# Mutating a nanobody against TonB

The target was the energy transducer TonB from Desulfuromonadales.

Target sequence, possibly a single domain: MGEELLQASFGTREGPKVVGLKPEYPLRARRLNKEGLVLVQLHLDRKGKLNQARVVEKAGYGFDEAALTAVKEAKFLPASRNGQSVACLALLPIRFRLRAGL

Starting nanobody, numbered sequentially along the chain: QVQLQESGGGLVQPGGSLRLSCAASGSISSIPIMGWYRQVPGKERELVATILRSDRTLFADSARGRFTISRGNAKNTVYLQMNNLKPEDTAVYYCWSAVGGVDYGGTWGQGTQVTVSS

The two are predicted to dock like this:
Amino acid sequence: MGEELLQASFGTREGPKVVGLKPEYPLRARRLNKEGLVLVQLHLDRKGKLNQARVVEKAGYGFDEAALTAVKEAKFLPASRNGQSVACLALLPIRFRLRAGL
Amino acid sequence: QVQLQESGGGLVQPGGSLRLSCAASGSISSIPIMGWYRQVPGKERELVATILRSDRTLFADSARGRFTISRGNAKNTVYLQMNNLKPEDTAVYYCWSAVGGVDYGGTWGQGTQVTVSS
């Protein structure tokens, strides 16, 4: 293992932030009334640029592709450490649910 | 909504071991993805370990080789076995789950203190 990369989480004060995450519900999943959770691992640099996105927990039915597309189109703010922007590896859960499932 | 309850923290000497547990409850429709993060005061919360629905695991480099994560017989409970503890492992440890969050970011427990000191 080479250099140690900060492993961070979305939803914390110092973690990375995502802007404009708008995954499109797959037509096949909607037609079959499927819901799902995709877990994506993101490598963000110290400027918030997305270097890599990898699905680490799949949901099928087109959800995995929809999640990756949304992540690649979103913008990110980098994680911080002691007030300094840093690169990070972060897990982002992306939940797909149907509105009628209230 | 999903609630997470951690336990097992405490004071331990360097080289010692602790086992943390986390139970998920509430509206759980599938085997939850769960994990552990930790936070030293004044610093950001960082990943320690995650266990996926398939029981594959992800570890931070600092934890690999010393810590293991597993599920109990009830698939909504996970354990973090921490061996060969060092003072730098001192932190509040939070259980986290990808299931039960509103949009993203998951759900957090309230945390359990681990202190490694002679």

All structures and changes in binding were predicted by computation, and none was confirmed by measurement.

## Round 1: R53K

In CDR2 of the starting binder, R53 packed against target E57, formed a salt bridge with it and hydrogen-bonded to the backbone of target K58. Once R53K was in the sequence, predicted affinity was about the same, and the starting design remained the parent.

K53 still lay against target E57 but lacked the salt bridge and hydrogen bond. A long, positively charged side chain may have been enough here, even without arginine's particular contacts.

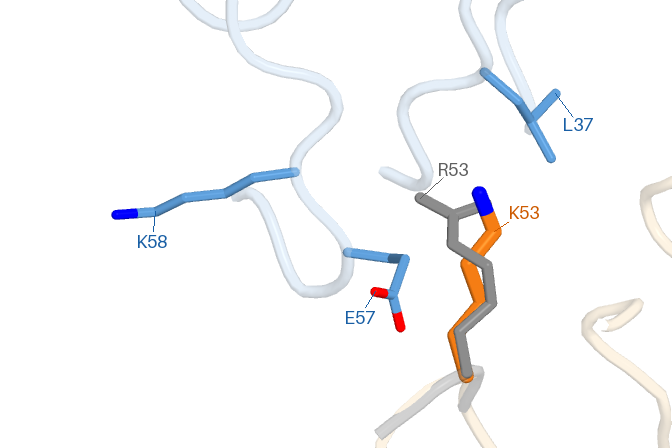
R53K near target L37, E57 and K58, with the old side chain in gray, the new one in orange and target residues in blue. Here and below, any dashes link polar atoms that lie close in one sampled model; only those that persist from model to model count as bonds in the text.

## Round 2: A98M

The binder's A98, in CDR3, rested on target P93. Against the parent, A98M was predicted to make the nanobody a much poorer binder, and it was dropped.

The variant could not be placed reliably on the target, so its contacts were unknown. Alanine has only a methyl group for a side chain, and methionine was probably too long for the space.

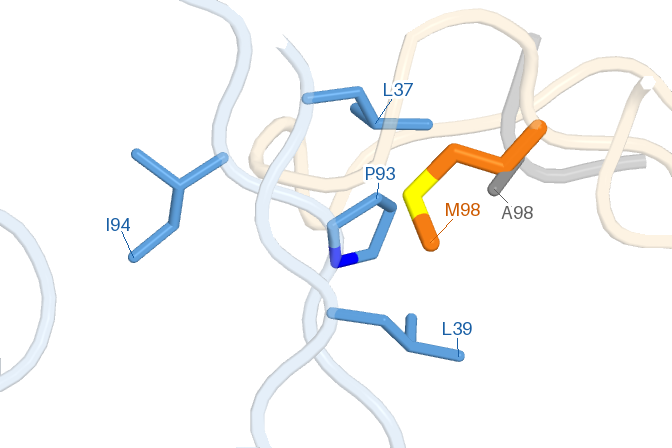
A98M laid onto the parent's pose, beside target L37, L39, P93 and I94.

## Round 3: G106N

Further along CDR3, G106 only grazed target P93. The computed outcome of G106N for engagement of the target was a loss, so glycine stayed.

No dependable model of the complex emerged. Since glycine had made so little contact, its value may have lain in its small size or in the backbone angles it allows.

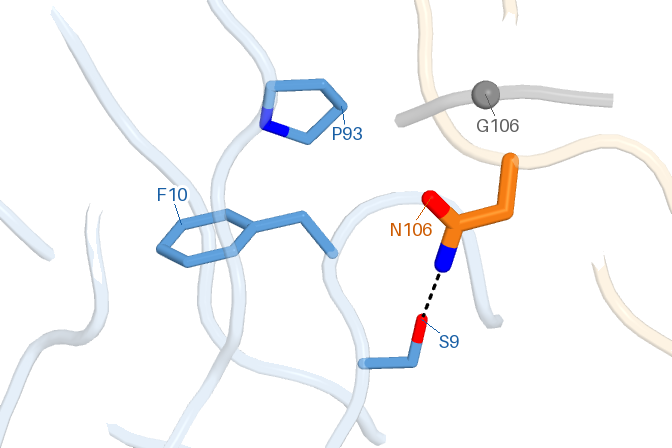
G106N with target S9, F10 and P93.

## Round 4: V102G

V102 of CDR3 made only glancing contact with target R95. Following V102G, predicted binding to the target was greatly enhanced, and the variant became the parent.

G102 lightly touched target R95 and R97, while binder R53 gained a hydrogen bond to the backbone of target L37. The contacts at the mutated position hardly explained so large a gain. Valine's branched side chain restricts the backbone, and removing it may have let CDR3 settle more comfortably against the target.

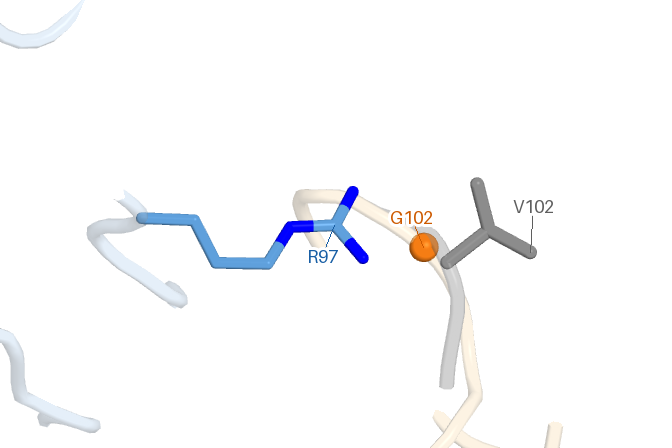
V102G next to target R97.

## Round 5: P32Y

P32, in CDR1, had no consistent contact with the target. Carrying P32Y, the binder formed a modelled interaction that was stronger than the parent's, and the mutation was carried forward alongside V102G.

Y32 had no consistent contact either, and binder R53 lost its packing against target E57, so the contacts did not explain the gain. Replacing a rigid proline might have changed the loop's preferred shape.

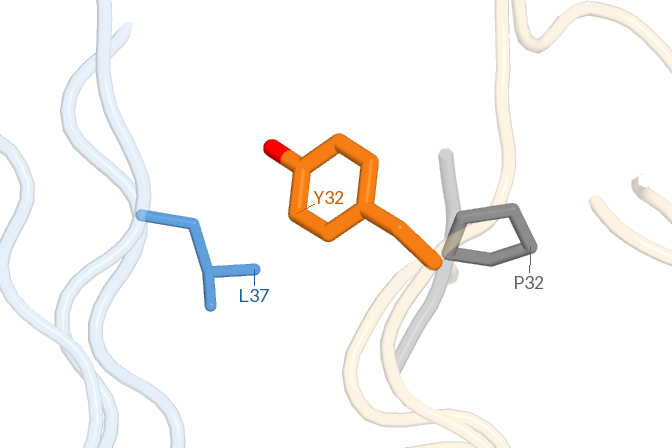
P32Y shown with target L37.

## Round 6: G102W+D103Q

In the parent's CDR3, G102 brushed target R95 and R97. Its neighbour D103 made a backbone-to-backbone hydrogen bond with target R95 and salt bridges with target R97 and R99. Once G102W+D103Q was in the sequence, expected affinity was far lower, and the pair was rejected.

The variant had no trustworthy bound pose. Glutamine removed a negative charge that complemented the target's arginines, while tryptophan added bulk where trimming had helped. Either could have caused the loss.

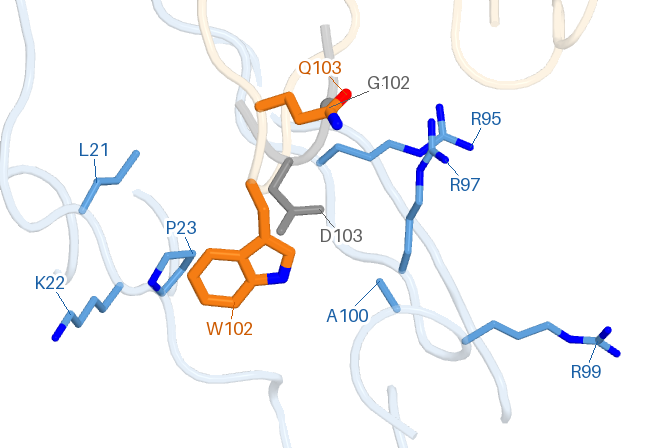
G102W+D103Q with target residues including P23, R95, R97 and R99.

## Round 7: R53V+G105R

The binder's R53 held target E57 through a salt bridge and a backbone hydrogen bond, and also bonded to the backbone of target K58. In CDR3, the backbone of G105 hydrogen-bonded to that of target P93. Against the parent, R53V+G105R was predicted to leave a far poorer binder, and neither mutation was kept.

Its placement on the target was uncertain. Valine lacks the reach and charge shared by arginine and lysine, and a large side chain at binder position 105 might have pushed the backbones apart. The round could not separate these effects.

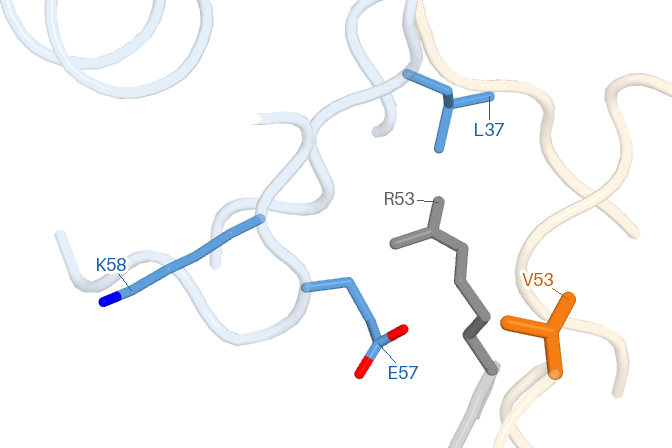
R53V, with the variant laid onto the parent's pose, near target L37, E57 and K58.

## Round 8: L58F+A98W

L58 of CDR2 sat against target L91, and A98 of CDR3 against target P93. The predicted outcome of L58F+A98W for target engagement was a large loss, leaving the parent in place.

No new contacts could be assigned reliably. Both mutations put aromatic rings where smaller aliphatic groups had fitted. Crowding by tryptophan would agree with the A98M result, although phenylalanine may also have contributed.

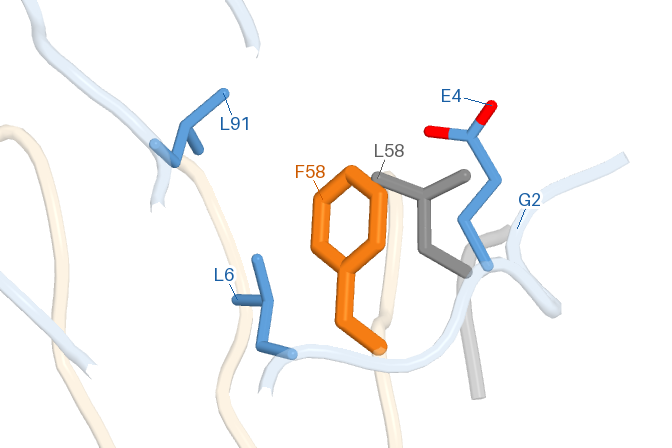
L58F with target G2, E4, L6 and L91.

## Round 9: L58V+G105S

This pair altered binder L58, which touched target L91, and binder G105, the backbone partner of target P93. Following L58V+G105S, computed binding was sharply reduced, and the variant was set aside.

The modelling gave no convincing complex, although both changes were chemically modest. Valine may have fallen short of target L91, or even serine may have been too large to replace glycine.

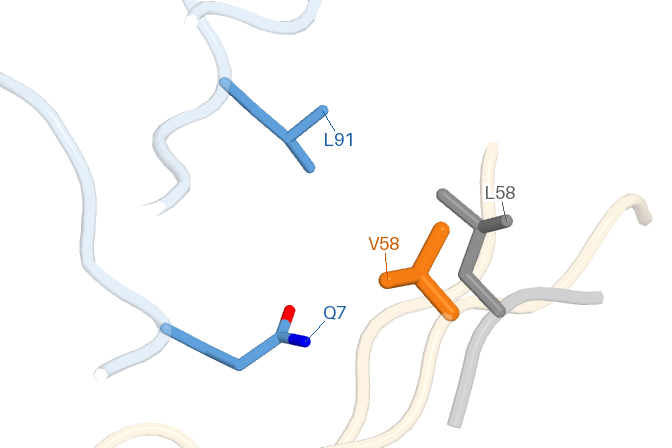
L58V beside target Q7 and L91.

## Round 10: R56K+Y104V

R56 of CDR2 hydrogen-bonded to the backbone of target V56 and formed a salt bridge with target E57. Y104 of CDR3 nestled among target V18, L21, L92 and I94. Carrying R56K+Y104V, the binder formed a predicted interaction far weaker than the parent's, and the pair was discarded.

The bound arrangement was unresolved. Valine probably could not cover the hydrophobic patch as tyrosine's ring had. Lysine preserved the charge but not arginine's hydrogen-bonding geometry, so it could have shared the blame.

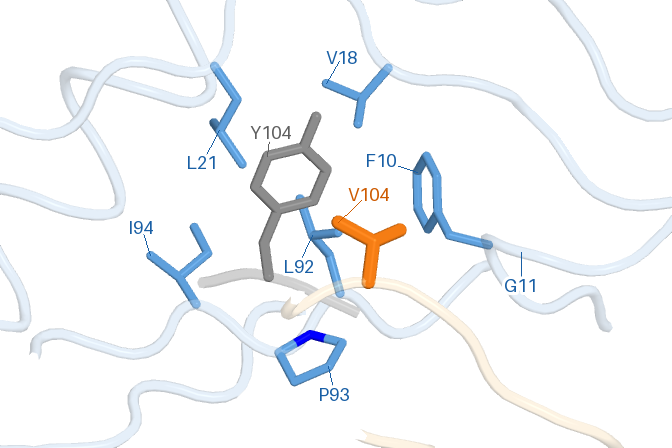
Y104V among target residues including V18, L21, L92 and I94.

## Round 11: G106Y

The binder's G106 still made only faint contact with target P93. Once G106Y was in the sequence, modelled affinity was much lower, and the parent was retained.

This variant also lacked a reliable pose. With both polar asparagine and aromatic tyrosine disfavored, the position seemed to need glycine's compactness or flexibility.

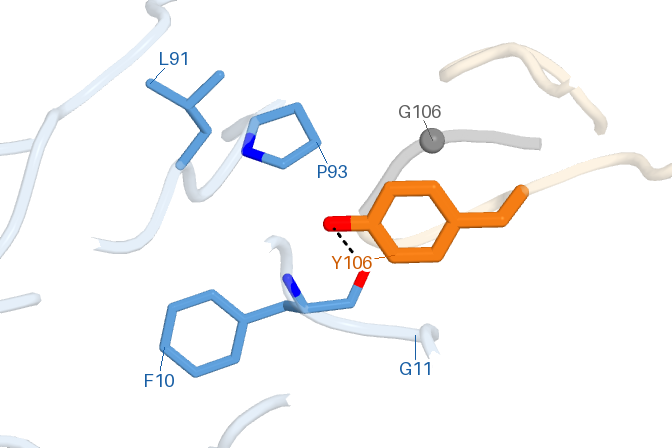
G106Y near target F10, G11, L91 and P93.

## Round 12: I31N+G101R

Neither I31 in CDR1 nor G101 in CDR3 had a persistent contact with the target. Against the parent, I31N+G101R was predicted to make the nanobody a better binder, and both mutations joined P32Y and V102G in the new parent.

N31 packed against target L37, R101 skimmed target R97, and binder R53 regained its packing on target E57. A closer fit around target L37 and E57 was a plausible reason, whereas one arginine brushing another offered no obvious benefit. Neither mutation was tested alone, so neither could be given the credit.

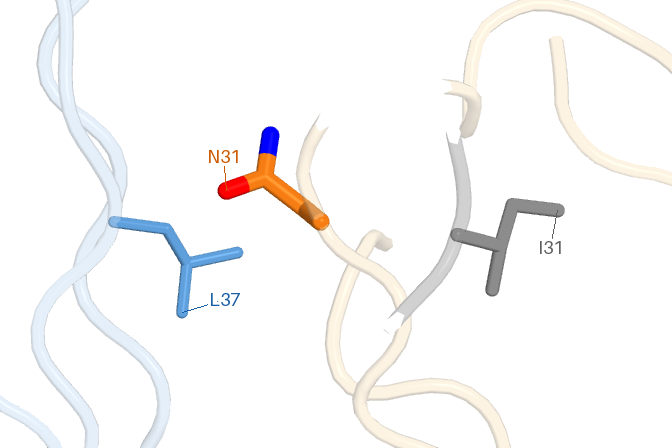
I31N beside target L37, with the previous binder laid onto the new pose.

## Round 13: G105A

The main chain of binder G105 was hydrogen-bonded to that of target P93. For engagement of the target, the expected outcome of G105A was a large loss, and glycine was kept.

A105 no longer made that bond and merely grazed target F10 and G11, while the binder's framework E46 lost contact with target L6. A single added methyl group apparently disturbed the close approach of the backbones. That reading also fitted the paired variants with arginine or serine here.

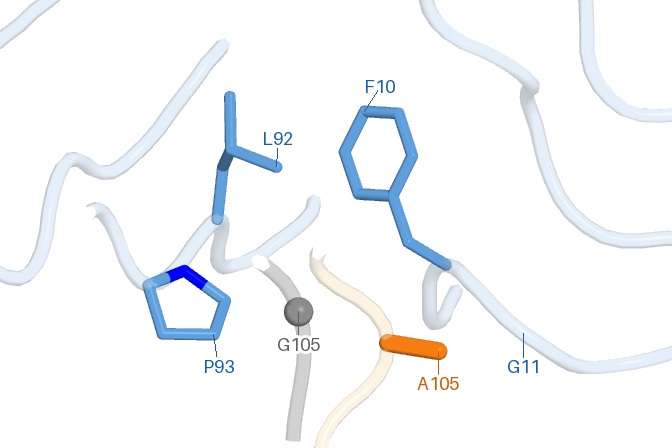
G105A with target F10, G11, L92 and P93.

## Round 14: R56W

In this parent, binder R56 hydrogen-bonded to the backbone of target V56. Following R56W, predicted binding was greatly reduced, and the mutation was not adopted.

W56 found no lasting contact, and binder N31 came away from target L37. Arginine carries its hydrogen-bond donors at the end of a flexible chain, and the rigid, uncharged tryptophan probably could not reach the target backbone in the same way.

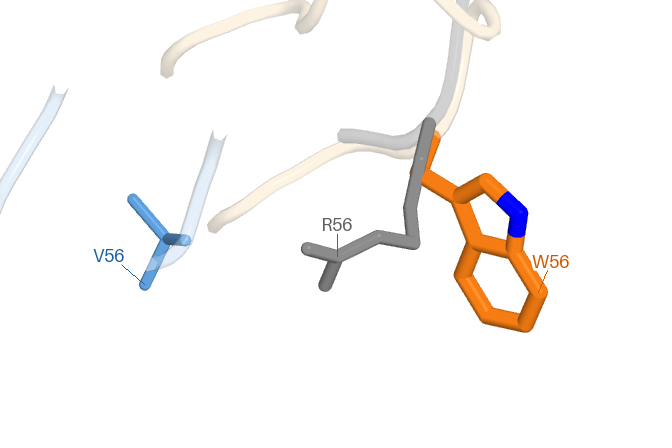
R56W next to target V56.

## Round 15: L58G

The binder's L58 made a hydrophobic contact with target L91. Carrying L58G, the binder formed a computed interaction much weaker than the parent's, so leucine stayed.

No credible pose was obtained. Deleting the side chain presumably removed the packing between the leucines and may also have loosened the local backbone. Unlike the earlier pairs, this round showed that the position mattered on its own.

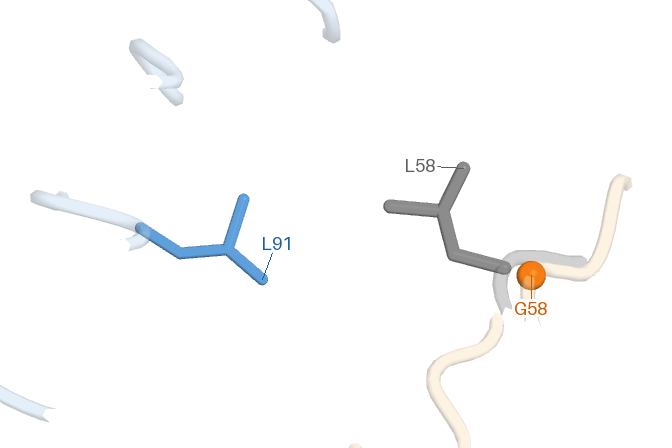
L58G laid onto the parent's pose, beside target L91.

## Round 16: L58D+D103I

Binder L58 leaned on target L91, while binder D103 paired its backbone with target R95 and formed a salt bridge with target R97. Once L58D+D103I was in the sequence, predicted affinity was far lower, and the parent stood.

D58 made no stable contact. I103 kept the backbone bond and packed against target P23, but the salt bridge was gone. New backbone hydrogen bonds linked binder A98 and G102 to target R95, and binder G100 to target R97. Meanwhile, binder N31 and E46 lost their packing on target L37 and L6, respectively, and binder R53 lost its backbone bond to target E57.

The added bonds apparently could not offset these losses. Placing a charge beside a leucine and removing one beside an arginine were both plausible causes.

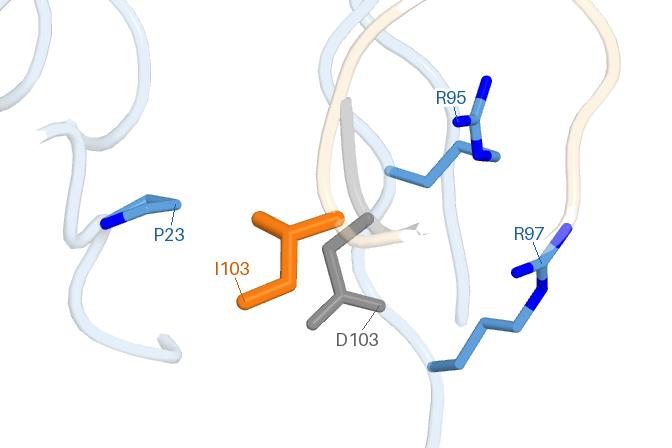
D103I with target P23, R95 and R97.

## Round 17: A98N+Y104H

In CDR3, A98 now touched target L37 as well as P93, and Y104 covered target V18, L21, L92 and I94. Against the parent, A98N+Y104H was predicted to give a much poorer binder, and it was rejected.

The complex was too uncertain to interpret. Both mutations brought more polar side chains to hydrophobic surfaces, where shedding water would probably have been costly, but their separate effects were unknown.

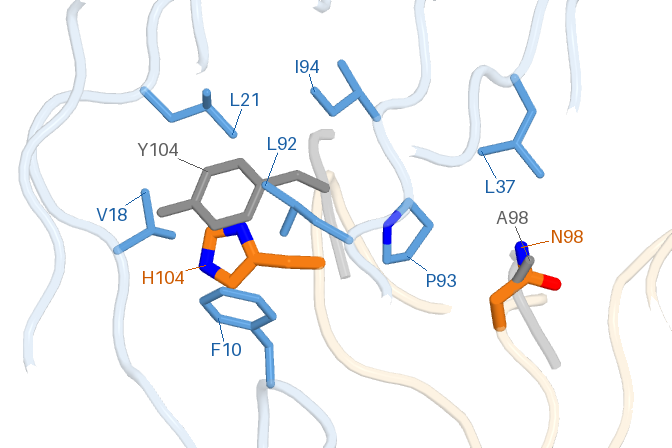
A98N+Y104H among target residues including V18, L21, L37, L92, P93 and I94.

## The final design and what the target favored

The best design carried I31N+P32Y+G101R+V102G. It was predicted to bind far better than the starting nanobody, and its interface was modelled with confidence.

Final sequence: QVQLQESGGGLVQPGGSLRLSCAASGSISSNYIMGWYRQVPGKERELVATILRSDRTLFADSARGRFTISRGNAKNTVYLQMNNLKPEDTAVYYCWSAVGRGDYGGTWGQGTQVTVSS

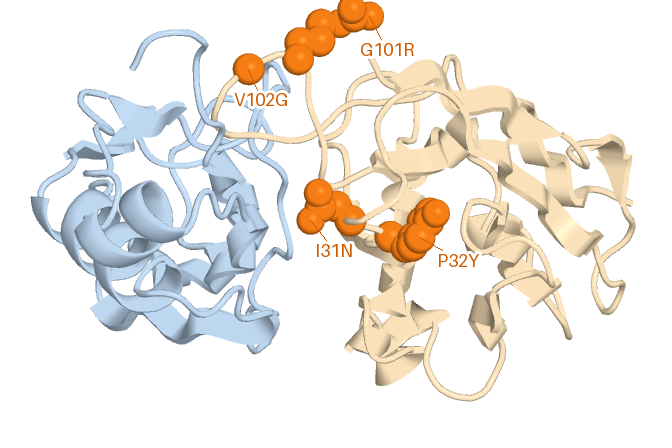
The whole final complex, with the target in pale blue, the binder in pale orange and side chains that differ from the start as orange spheres.

The predictions favored a CDR3 that ran closely along the target strand from L91 to R95, with backbone hydrogen bonds from binder D103 and G105. They preferred glycine at binder positions 102, 105 and 106, and a small alanine at 98. Paired mutations also suggested keeping the acidic D103 opposite target R97 and the aromatic Y104 over the hydrophobic patch.

In CDR2, they favored leucine at 58 against target L91, arginine at 56 to reach the target backbone, and a long positive side chain at 53 beside target E57. Binder Y32 helped without a steady contact, while N31 and R101 were supported only as a pair. Framework residues Y37, E44, R45, E46, L47 and W108 met the target's N-terminal loop, with E44 also forming a salt bridge to target R81, but none of them was mutated.

The changes to avoid, according to the predictions, were added bulk at the small CDR3 positions, loss of hydrophobic packing at binder 58 or 104, and removal of charges that complemented the target.